# Fitting a nanobody to a stress-response A/B barrel protein

How does a binder grip a surface that is both greasy and charged? Our target, a stress-response A/B barrel domain-containing protein from Betaproteobacteria, presents helices and strands where hydrophobic side chains lie among acidic ones. Covering the first kind is favorable, but taking water from the second is costly unless a polar partner replaces it.

Everything said here about structures and binding comes from computation, not measurement.

The target sequence: MITHVVLLKFKPGVSADSAAAREAHAAMCALPAKVPLIKAWKCGFNTTPDVSGWDYVLVSGFDSREALEAYFDHPDHLKVVALWEPISDLAFGDLDG

The starting binder, a 125-residue nanobody: EVQLVESGGGLVEAGGSLRLSCVASGLTEPAFRMAWFRQVPGQEREFVSHIWKSWGLTYYADSVKGRFTISRDNAKNAMYLQMNELKPDDTAVYYCAAVGEPKGYSKDPSGYEFWGQGTQVTVSS

Structure prediction before any mutation:
């Protein structure tokens, strides 16, 4: 099992309450229904953004590195990327287990 | 009309370095993903490296990791490949490729819409 963790930060001028941020969040949360490779999924706004400076958190799970790489190129994942790319900065990390 | 133009190829001794450039014209926005592929005559195009428009996301084929570095300049609509520690096996025509939207398999030629004419890299032993 691979745990894939993503942190997202809105670019200057982008509010968490904006239409763009709400659409990007809704699309992120809808991904498990569209992408069978996803085995675990939790996403949402950071409850302590003032401490870390990061606005949004995704914790996800995949059966293998091959599954994670296939997810990365998945058409539905790329549609979500298109929504987040213009409004955010991103960091991520992966764990075994 | 979108055009990709590669430059920087040439003849170099094993262990040497080259820097490839690719300049895109005709795109209204920077391409979502740009890539380098290479081809030896009689073989399929082989993935070398790709880079996303945003977040600094880069990927490398195992055969070039640690030796090649991809970068891009979105304002110039340009992509670069710094090739160090070159080996005879790196000899190929190197192609610049791009896709305008988030789509397609990133390591497969079919995932790219636009292609350059190629630039020859020859590494002598």
């Amino acid at each position: 099992m691979i745990t894939h963790v993503v942190l997202l930060k809105f670019k200057p001028g982008v509010s968490a309450d904006s239409a763009a941020a709400r659409e990007a969040h809704a699309a992120m949360c809808a991904l498990p229904a569209k992408v069978p490779l996803i085995k675990a999924w939790k996403c949402g706004f950071n409850t302590t953004p003032d401490v870390s400076g990061w606005d949004y958190v995704l914790v996800s799970g995949f059966d293998s590195r091959e599954a994670l790489e296939a997810y990365f190129d998945h058409p539905d994942h790329l549609k979500v990327v298109a929504l987040w790319e213009p409004i955010s900065d991103l960091a991520f990390g992966d764990l075994d287990g | 009309e979108v055009q990709l133009v590669e430059s920087g190829g040439g003849l170099v001794e094993a262990g040497g370095s080259l820097r490839l450039s690719c300049v895109a014209s005709g795109l209204t926005e920077p391409a979502f993903r740009m890539a380098w592929f290479r081809q030896v005559p009689g073989q399929e195009r082989e993935f070398v490296s790709h880079i996303w428009k945003s977040w600094g996301l880069t990927y490398y084929a195992d055969s070039v990791k640690g030796r090649f570095t991809i970068s891009r300049d979105n304002a110039k609509n340009a992509m670069y490949l710094q090739m160090n520690e070159l080996k005879p096996d790196d000899t190929a025509v190197y192609y610049c490729a791009a896709v305008g939207e988030p789509k397609g398999y990133s390591k497969d030629p079919s995932g790219y819409e636009f292609w350059g004419q190629g630039t020859q890299v020859t590494v002598s032993s």

Numbering is sequential along each chain, not by an antibody scheme. Each round changes the binder and compares the result with the working design, the best so far.

## Round 1: Phe32→Tyr and Trp55→Phe

Take Phe32→Tyr in the CDR1 loop with Trp55→Phe in CDR2: good idea or bad idea for binding?

Prediction: Bad idea; binding drops sharply.

Phe32 starts against the target's Leu78 and Val81. Trp55 spreads across target Val81, Trp84, Glu85, Asp89 and Leu90, and hydrogen-bonds to the Ser88 backbone. The variant cannot be placed reliably, and we cannot divide the blame.

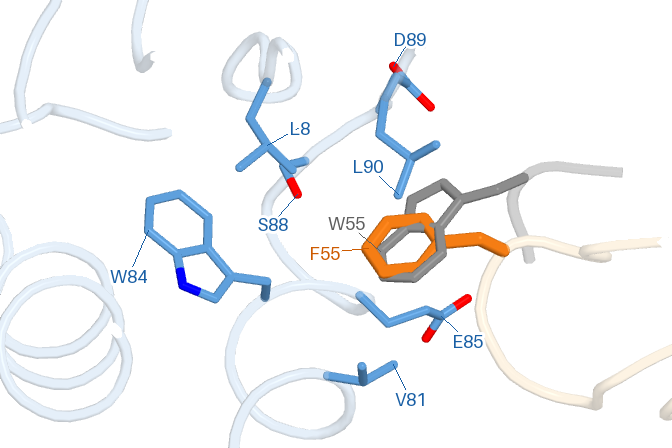
Trp55→Phe near target Val81, Trp84 and Ser88, with the old side chain gray, the new orange and target residues blue. Dashes in these pictures mark polar contacts in a single prediction; some don't hold up in repeat predictions, and the text doesn't count them.

## Round 2: Trp52→Arg and Tyr59→Asn

Imagine a binder that differs only by Trp52→Arg and Tyr59→Asn, both in CDR2. How would its affinity compare?

Prediction: Lower than the working design's.

Trp52 covers the target's Phe72, Leu78 and Val81, whereas arginine only grazes Val81, probably a poor trade on a hydrophobic patch. Position 59 goes from no stable contact to brushing target Glu69. The binder's Lys53 also loses its salt bridge to target Glu85.

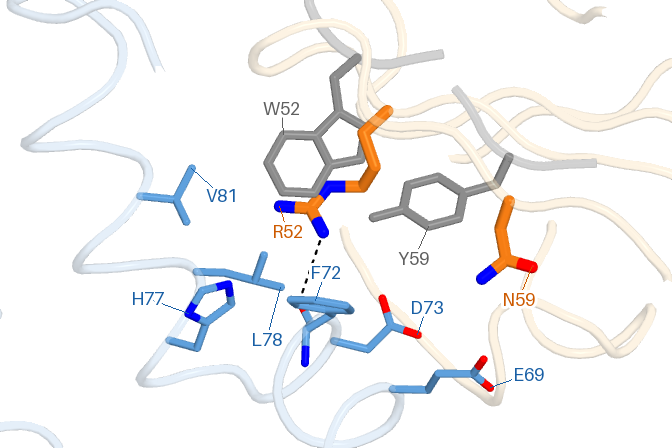
Trp52→Arg and Tyr59→Asn beside target Glu69, Phe72, Leu78 and Val81.

## Round 3: Ser54→Asn and Ser106→Asn

Is a variant with Ser54→Asn in CDR2 and Ser106→Asn in CDR3 worth pursuing?

Prediction: No, it binds far worse.

Ser54 hydrogen-bonds to target Glu85, while Ser106 holds target Asp73 through both backbone and side chain. Asparagine can donate hydrogen bonds too, but its extra length may spoil the geometry. No trustworthy complex emerges to check this.

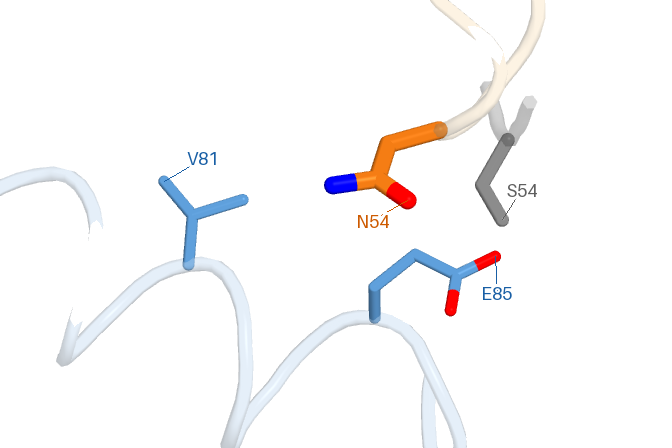
Ser54→Asn beside target Val81 and Glu85.

## Round 4: Trp55→Phe

Say we make Trp55→Phe alone. Gain, loss, or no real change in binding?

Prediction: A large loss.

Even with Phe32 intact, the binder finds no convincing placement. Phenylalanine is smaller and lacks the indole NH, so it presumably sacrifices both broad packing and the hydrogen bond to the target's Ser88 backbone.

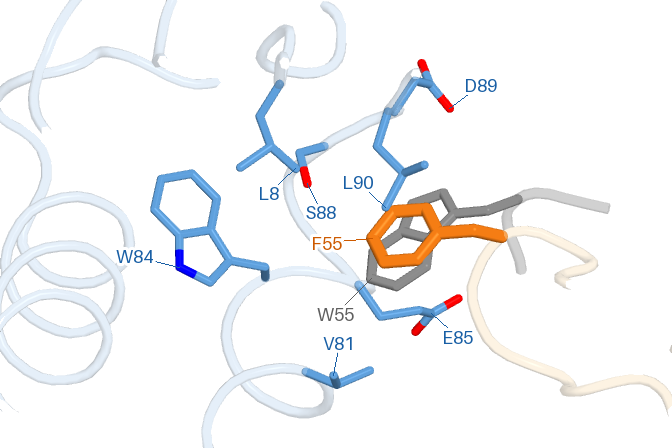
Trp55→Phe among target Trp84, Glu85, Ser88 and Leu90.

## Round 5: Trp52→Leu and Ser54→Tyr

What about Trp52→Leu with Ser54→Tyr: a good move or a bad one?

Prediction: A bad one; affinity falls.

Leu52 keeps no lasting hold on the patch that tryptophan covers, suggesting that reach matters as well as greasiness. Tyr54 lies against target Val81, Ala82 and Glu85 but gives up serine's hydrogen bond, and the binder's Lys53 salt bridge goes too. New packing nearby apparently fails to compensate.

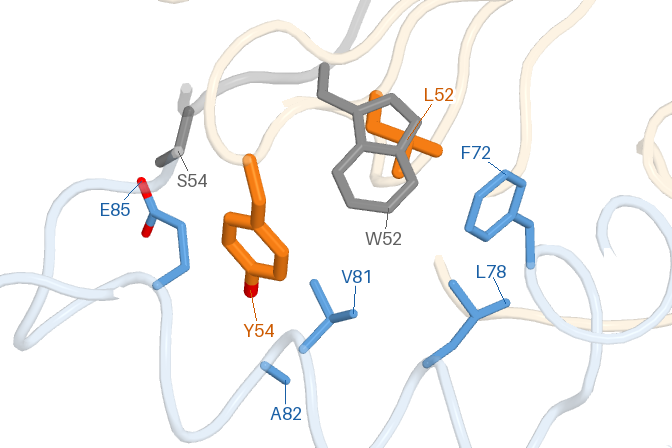
Trp52→Leu and Ser54→Tyr near target Phe72, Val81 and Glu85.

## Round 6: Leu57→Phe and Thr58→Leu

Picture CDR2 with Leu57→Phe and Thr58→Leu. Where does affinity stand against the working design?

Prediction: Higher.

Leu57 rests on the target's Phe92, and the broader Phe57 reaches Leu90 as well. Position 58 has no consistent contact either way. Better coverage of the hydrophobic strand is a plausible reason, though neither change is isolated. Both enter the working design.

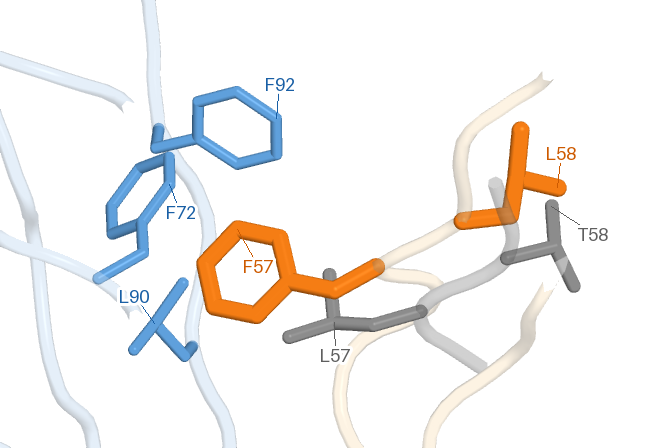
Leu57→Phe and Thr58→Leu with target Phe72, Leu90 and Phe92.

## Round 7: Phe32→Tyr

Does Phe32→Tyr on its own deserve pursuing?

Prediction: No, binding is much weaker.

Phe32 here sits against target Val81, and with tyrosine no dependable bound arrangement appears. The only addition is a hydroxyl, which may crowd the site or be buried without a partner.

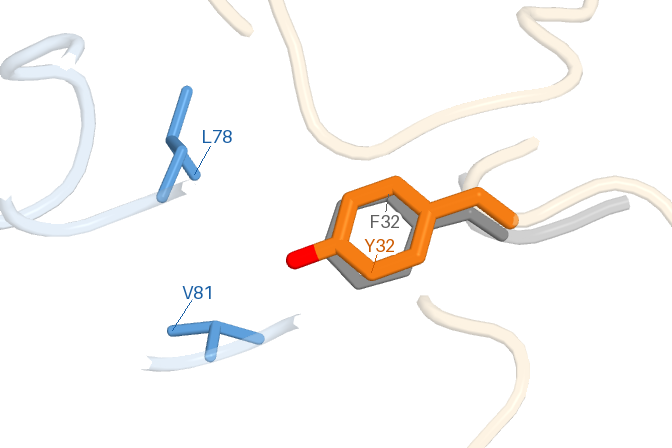
Phe32→Tyr beside target Leu78 and Val81.

## Round 8: Tyr59→Asn and Lys103→Leu

Suppose we introduce Tyr59→Asn and, in CDR3, Lys103→Leu. Do we gain binding, lose it, or stay level?

Prediction: We lose binding.

In the working design, Tyr59 now leans on target Glu69 and hydrogen-bonds to it, while the shorter asparagine scarcely reaches. Either residue at 103 only skims target Leu78, so position 59 is the likelier cause.

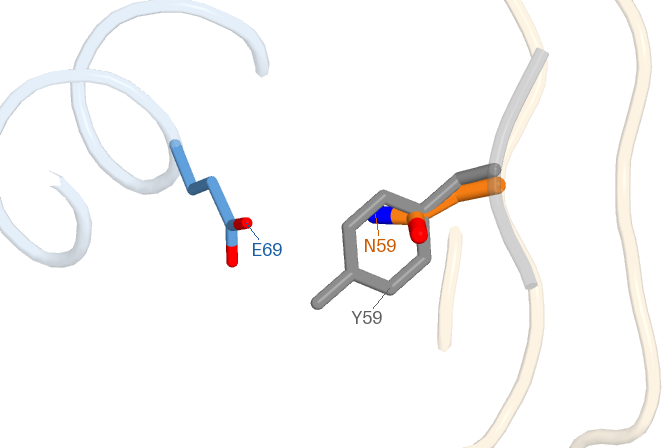
Tyr59→Asn beside target Glu69.

## Round 9: Trp55→Phe

Now Trp55→Phe with Phe57 and Leu58 in place: good idea or bad?

Prediction: Bad; binding drops.

Phe55 keeps contact with target Glu85, Asp89 and Leu90, but loses Val81, Trp84 and the Ser88 backbone hydrogen bond. The penalty is milder than in round 4, yet it again suggests that tryptophan's breadth and NH suit this spot.

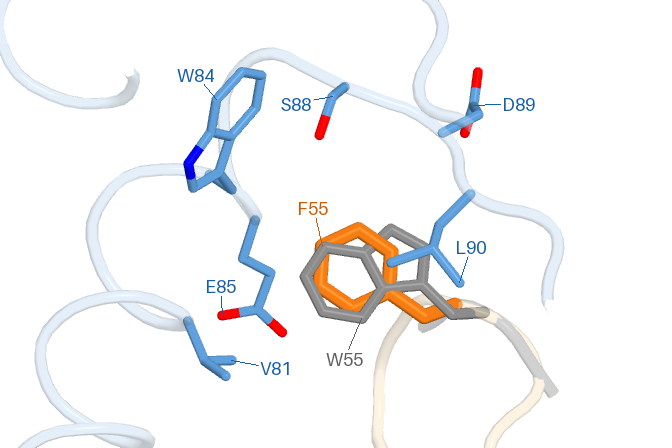
Trp55→Phe among target Val81, Trp84, Ser88 and Asp89.

## Round 10: Tyr105→Leu

Imagine that the sole difference is Tyr105→Leu in CDR3. How does affinity compare?

Prediction: Higher than the working design's.

Both side chains rest against target Asp73, so the contacts do not explain the gain. An aromatic ring seems unnecessary here, and Leu105 is carried forward.

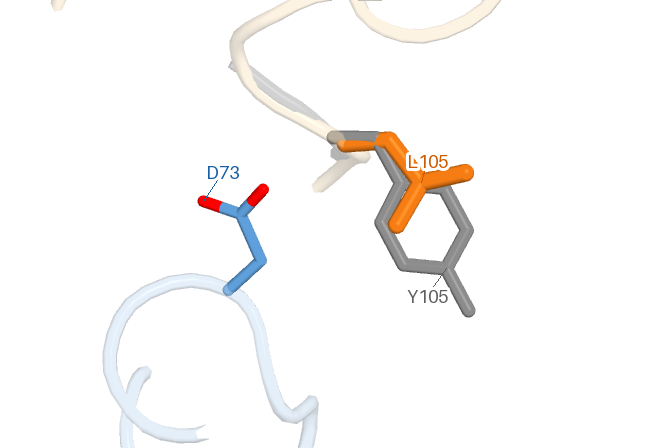
Tyr105→Leu beside target Asp73.

## Round 11: Arg33→Lys and Trp52→Arg

Is Arg33→Lys in CDR1, paired with Trp52→Arg, worth following up?

Prediction: No, it binds far more weakly.

Arg33 has no regular partner on the target, while Trp52 lies on target Val81. The variant has no reliable docking. Losing the ring is an obvious suspect, although Arg33 could matter indirectly.

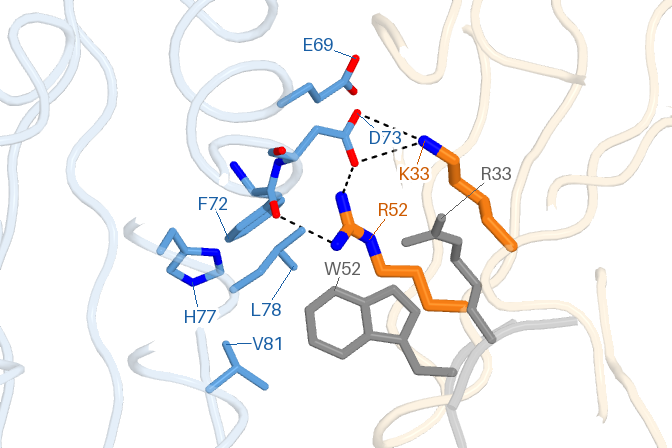
Arg33→Lys and Trp52→Arg near target Phe72, Asp73 and Val81.

## Round 12: Trp52→Arg

Say we engineer in only Trp52→Arg. Gain, loss, or neither?

Prediction: A heavy loss.

Replacing the ring on target Val81 is enough to leave the complex uncertain. Despite the acids nearby, this position seems to need a broad hydrophobic face, which neither arginine nor round 5's leucine supplies.

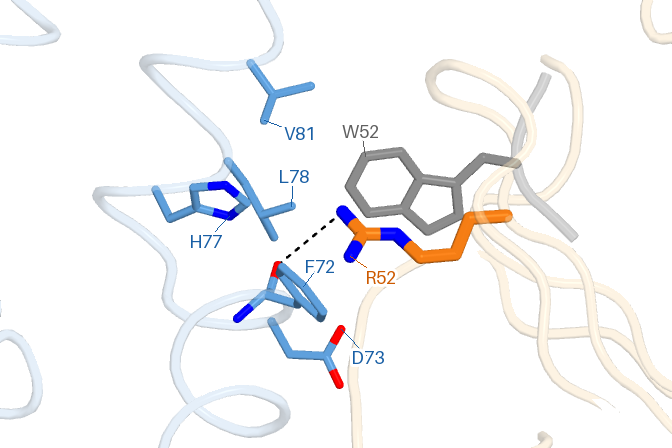
Trp52→Arg near target Phe72, Leu78 and Val81.

## Round 13: Lys53→Arg and Phe57→Val

Consider Lys53→Arg with Phe57→Val, both in CDR2: good or bad for binding?

Prediction: Good; affinity rises.

Arg53 keeps the salt bridge to target Glu85 and adds packing against it, perhaps helped by its flat guanidinium group. Val57 retains target Phe92 and trades Leu90 for Phe72, so a smaller hydrophobic residue can serve here. The credit belongs to the pair, and both join the working design.

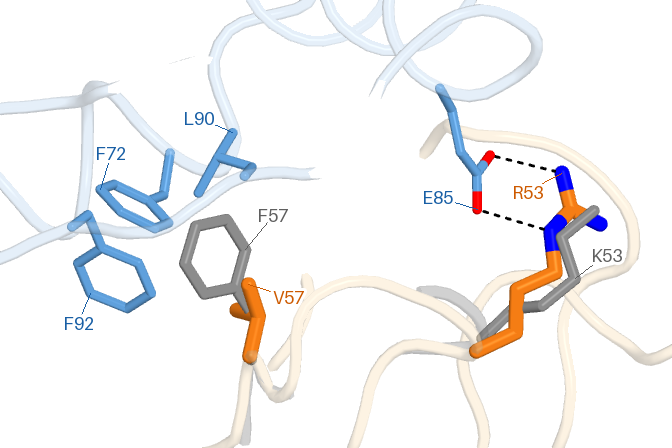
Lys53→Arg and Phe57→Val with target Phe72, Glu85, Leu90 and Phe92.

## Round 14: Lys103→Thr

Think of the same binder with just Lys103→Thr. What happens to its affinity?

Prediction: It stays roughly the same.

Threonine, like lysine, merely brushes target Leu78, as befits a peripheral position. The binder's Pro102 slips off target Val81 without evident cost. We keep Lys103.

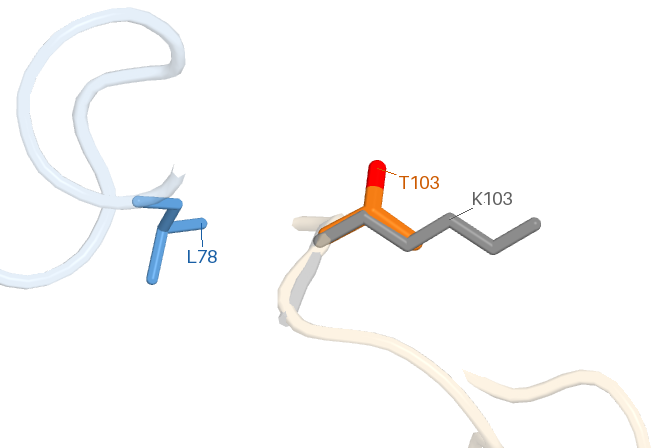
Lys103→Thr beside target Leu78.

## Round 15: Phe32→Leu

Should we pursue Phe32→Leu?

Prediction: No, it binds far worse.

Phe32 now spans target Leu78, Val81 and Glu85, whereas leucine manages only a glancing touch on Glu85. The binder's Val57 also leaves target Phe92, and its Pro102 leaves target Val81. The flat ring may help seat the whole interface.

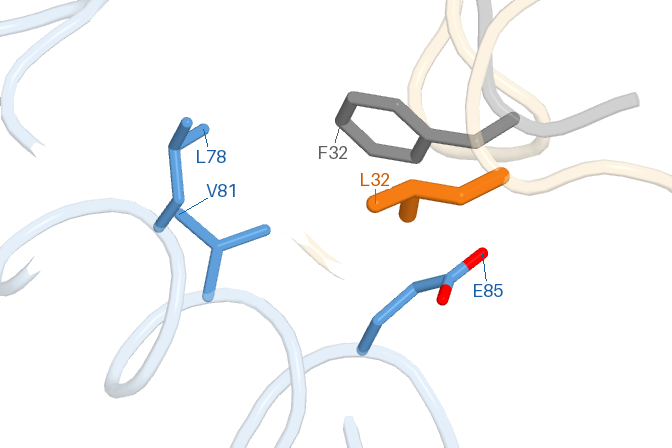
Phe32→Leu near target Leu78, Val81 and Glu85.

## Round 16: Glu29→Asp and Pro102→Thr

Suppose we build in Glu29→Asp in CDR1 and Pro102→Thr in CDR3. Gain, loss, or no real change?

Prediction: A large loss.

Pro102 nestles against target Leu78, Val81 and Ala82. Threonine retains only Ala82, and the binder's Phe32 loses target Leu78. Position 29 makes no stable contact in either form, so proline's nonpolar ring and rigidity probably matter more, though this pairing cannot prove it.

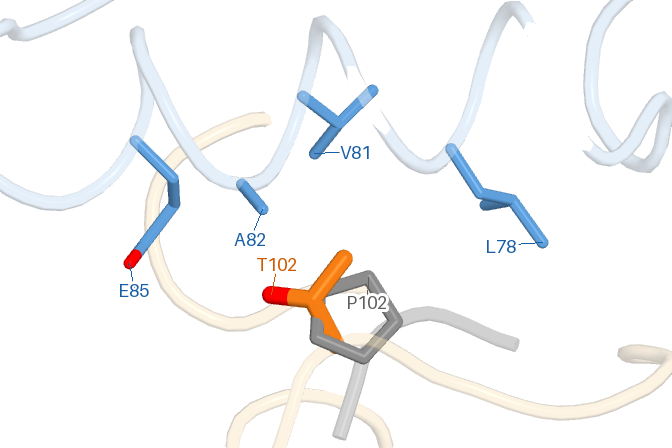
Pro102→Thr near target Leu78, Val81 and Ala82.

## Round 17: Lys107→Gln

How about Lys107→Gln in CDR3: good idea or bad idea?

Prediction: Neither, really; binding holds steady.

Lys107 forms a salt bridge with target Glu69, while glutamine only skirts Glu69 and Asp73. The binder's Val57 and Pro102 shed some packing too. Perhaps the bridge earns little more than it costs in displaced water. Lys107 stays.

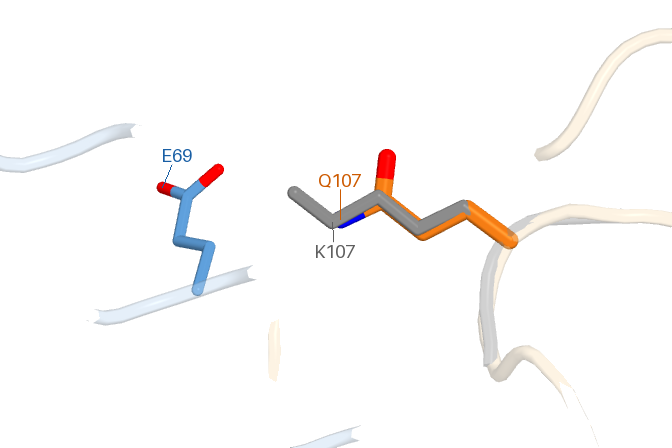
Lys107→Gln beside target Glu69.

## Round 18: Phe32→Trp and Gly104→Arg

Imagine a version with Phe32→Trp and, in CDR3, Gly104→Arg. How would its affinity compare?

Prediction: Far lower than the working design's.

Trp32 keeps target Leu78 but loses Val81 and Glu85. Arg104 presses on target Asp73 and Pro75, where glycine hardly engages the surface, yet the binder's Pro102 comes off target Leu78 and Val81. Binder Lys65 also approaches the like-charged target Arg65. Added bulk at either position may shift the binder.

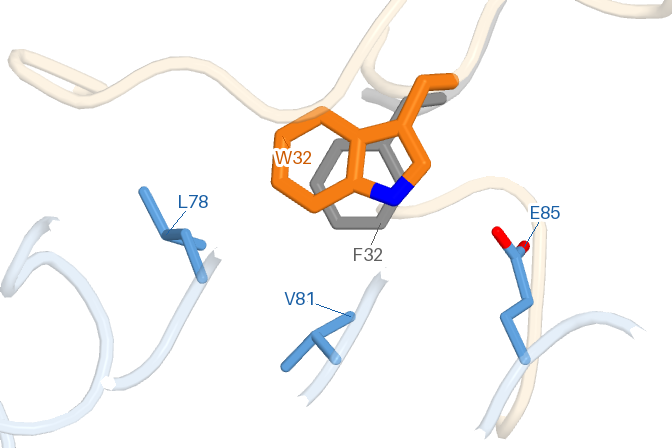
Phe32→Trp near target Leu78, Val81 and Glu85.

## The resulting design

The best design overall comes from round 13 and is predicted to bind far better than the start. Its net changes are Lys53→Arg, Leu57→Val, Thr58→Leu and Tyr105→Leu, and its interface is modelled with confidence.

Its sequence: EVQLVESGGGLVEAGGSLRLSCVASGLTEPAFRMAWFRQVPGQEREFVSHIWRSWGVLYYADSVKGRFTISRDNAKNAMYLQMNELKPDDTAVYYCAAVGEPKGLSKDPSGYEFWGQGTQVTVSS

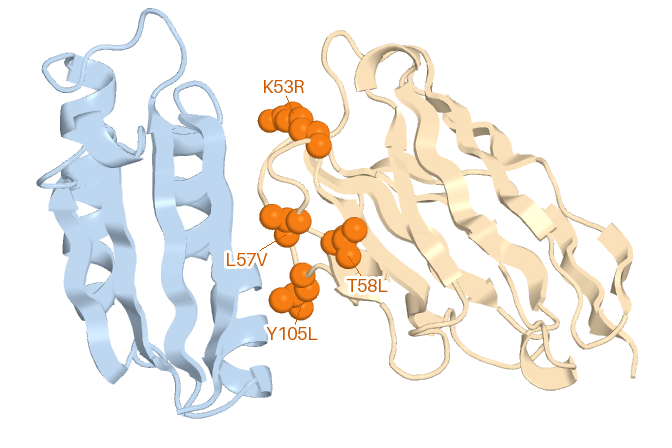
The whole final complex, with the target pale blue, the binder pale orange and side chains that differ from the start as orange spheres.

## What does this target want?

The predictions favor a core of closely fitted rings, with binder Phe32, Trp52 and probably Pro102 covering the target's helical patch around Phe72, Leu78 and Val81. Binder Trp55 extends that cover to the strand and bonds to the target's Ser88 backbone. At binder position 57 they favor a hydrophobic side chain facing target Phe92, with some freedom in size.

Around this core, the favored design gives the target's acids polar partners: binder Arg53 and Ser54 for Glu85, Ser106 for Asp73, and Tyr59 for Glu69. The evidence for these comes from paired changes, as it does for Leu58. Leucine is preferred to tyrosine at binder position 105, while 103 and 107 each tolerate a neutral polar residue.

Above all, the predictions argue against shrinking Trp55, putting arginine in place of Trp52, or exchanging Phe32 even for a close relative.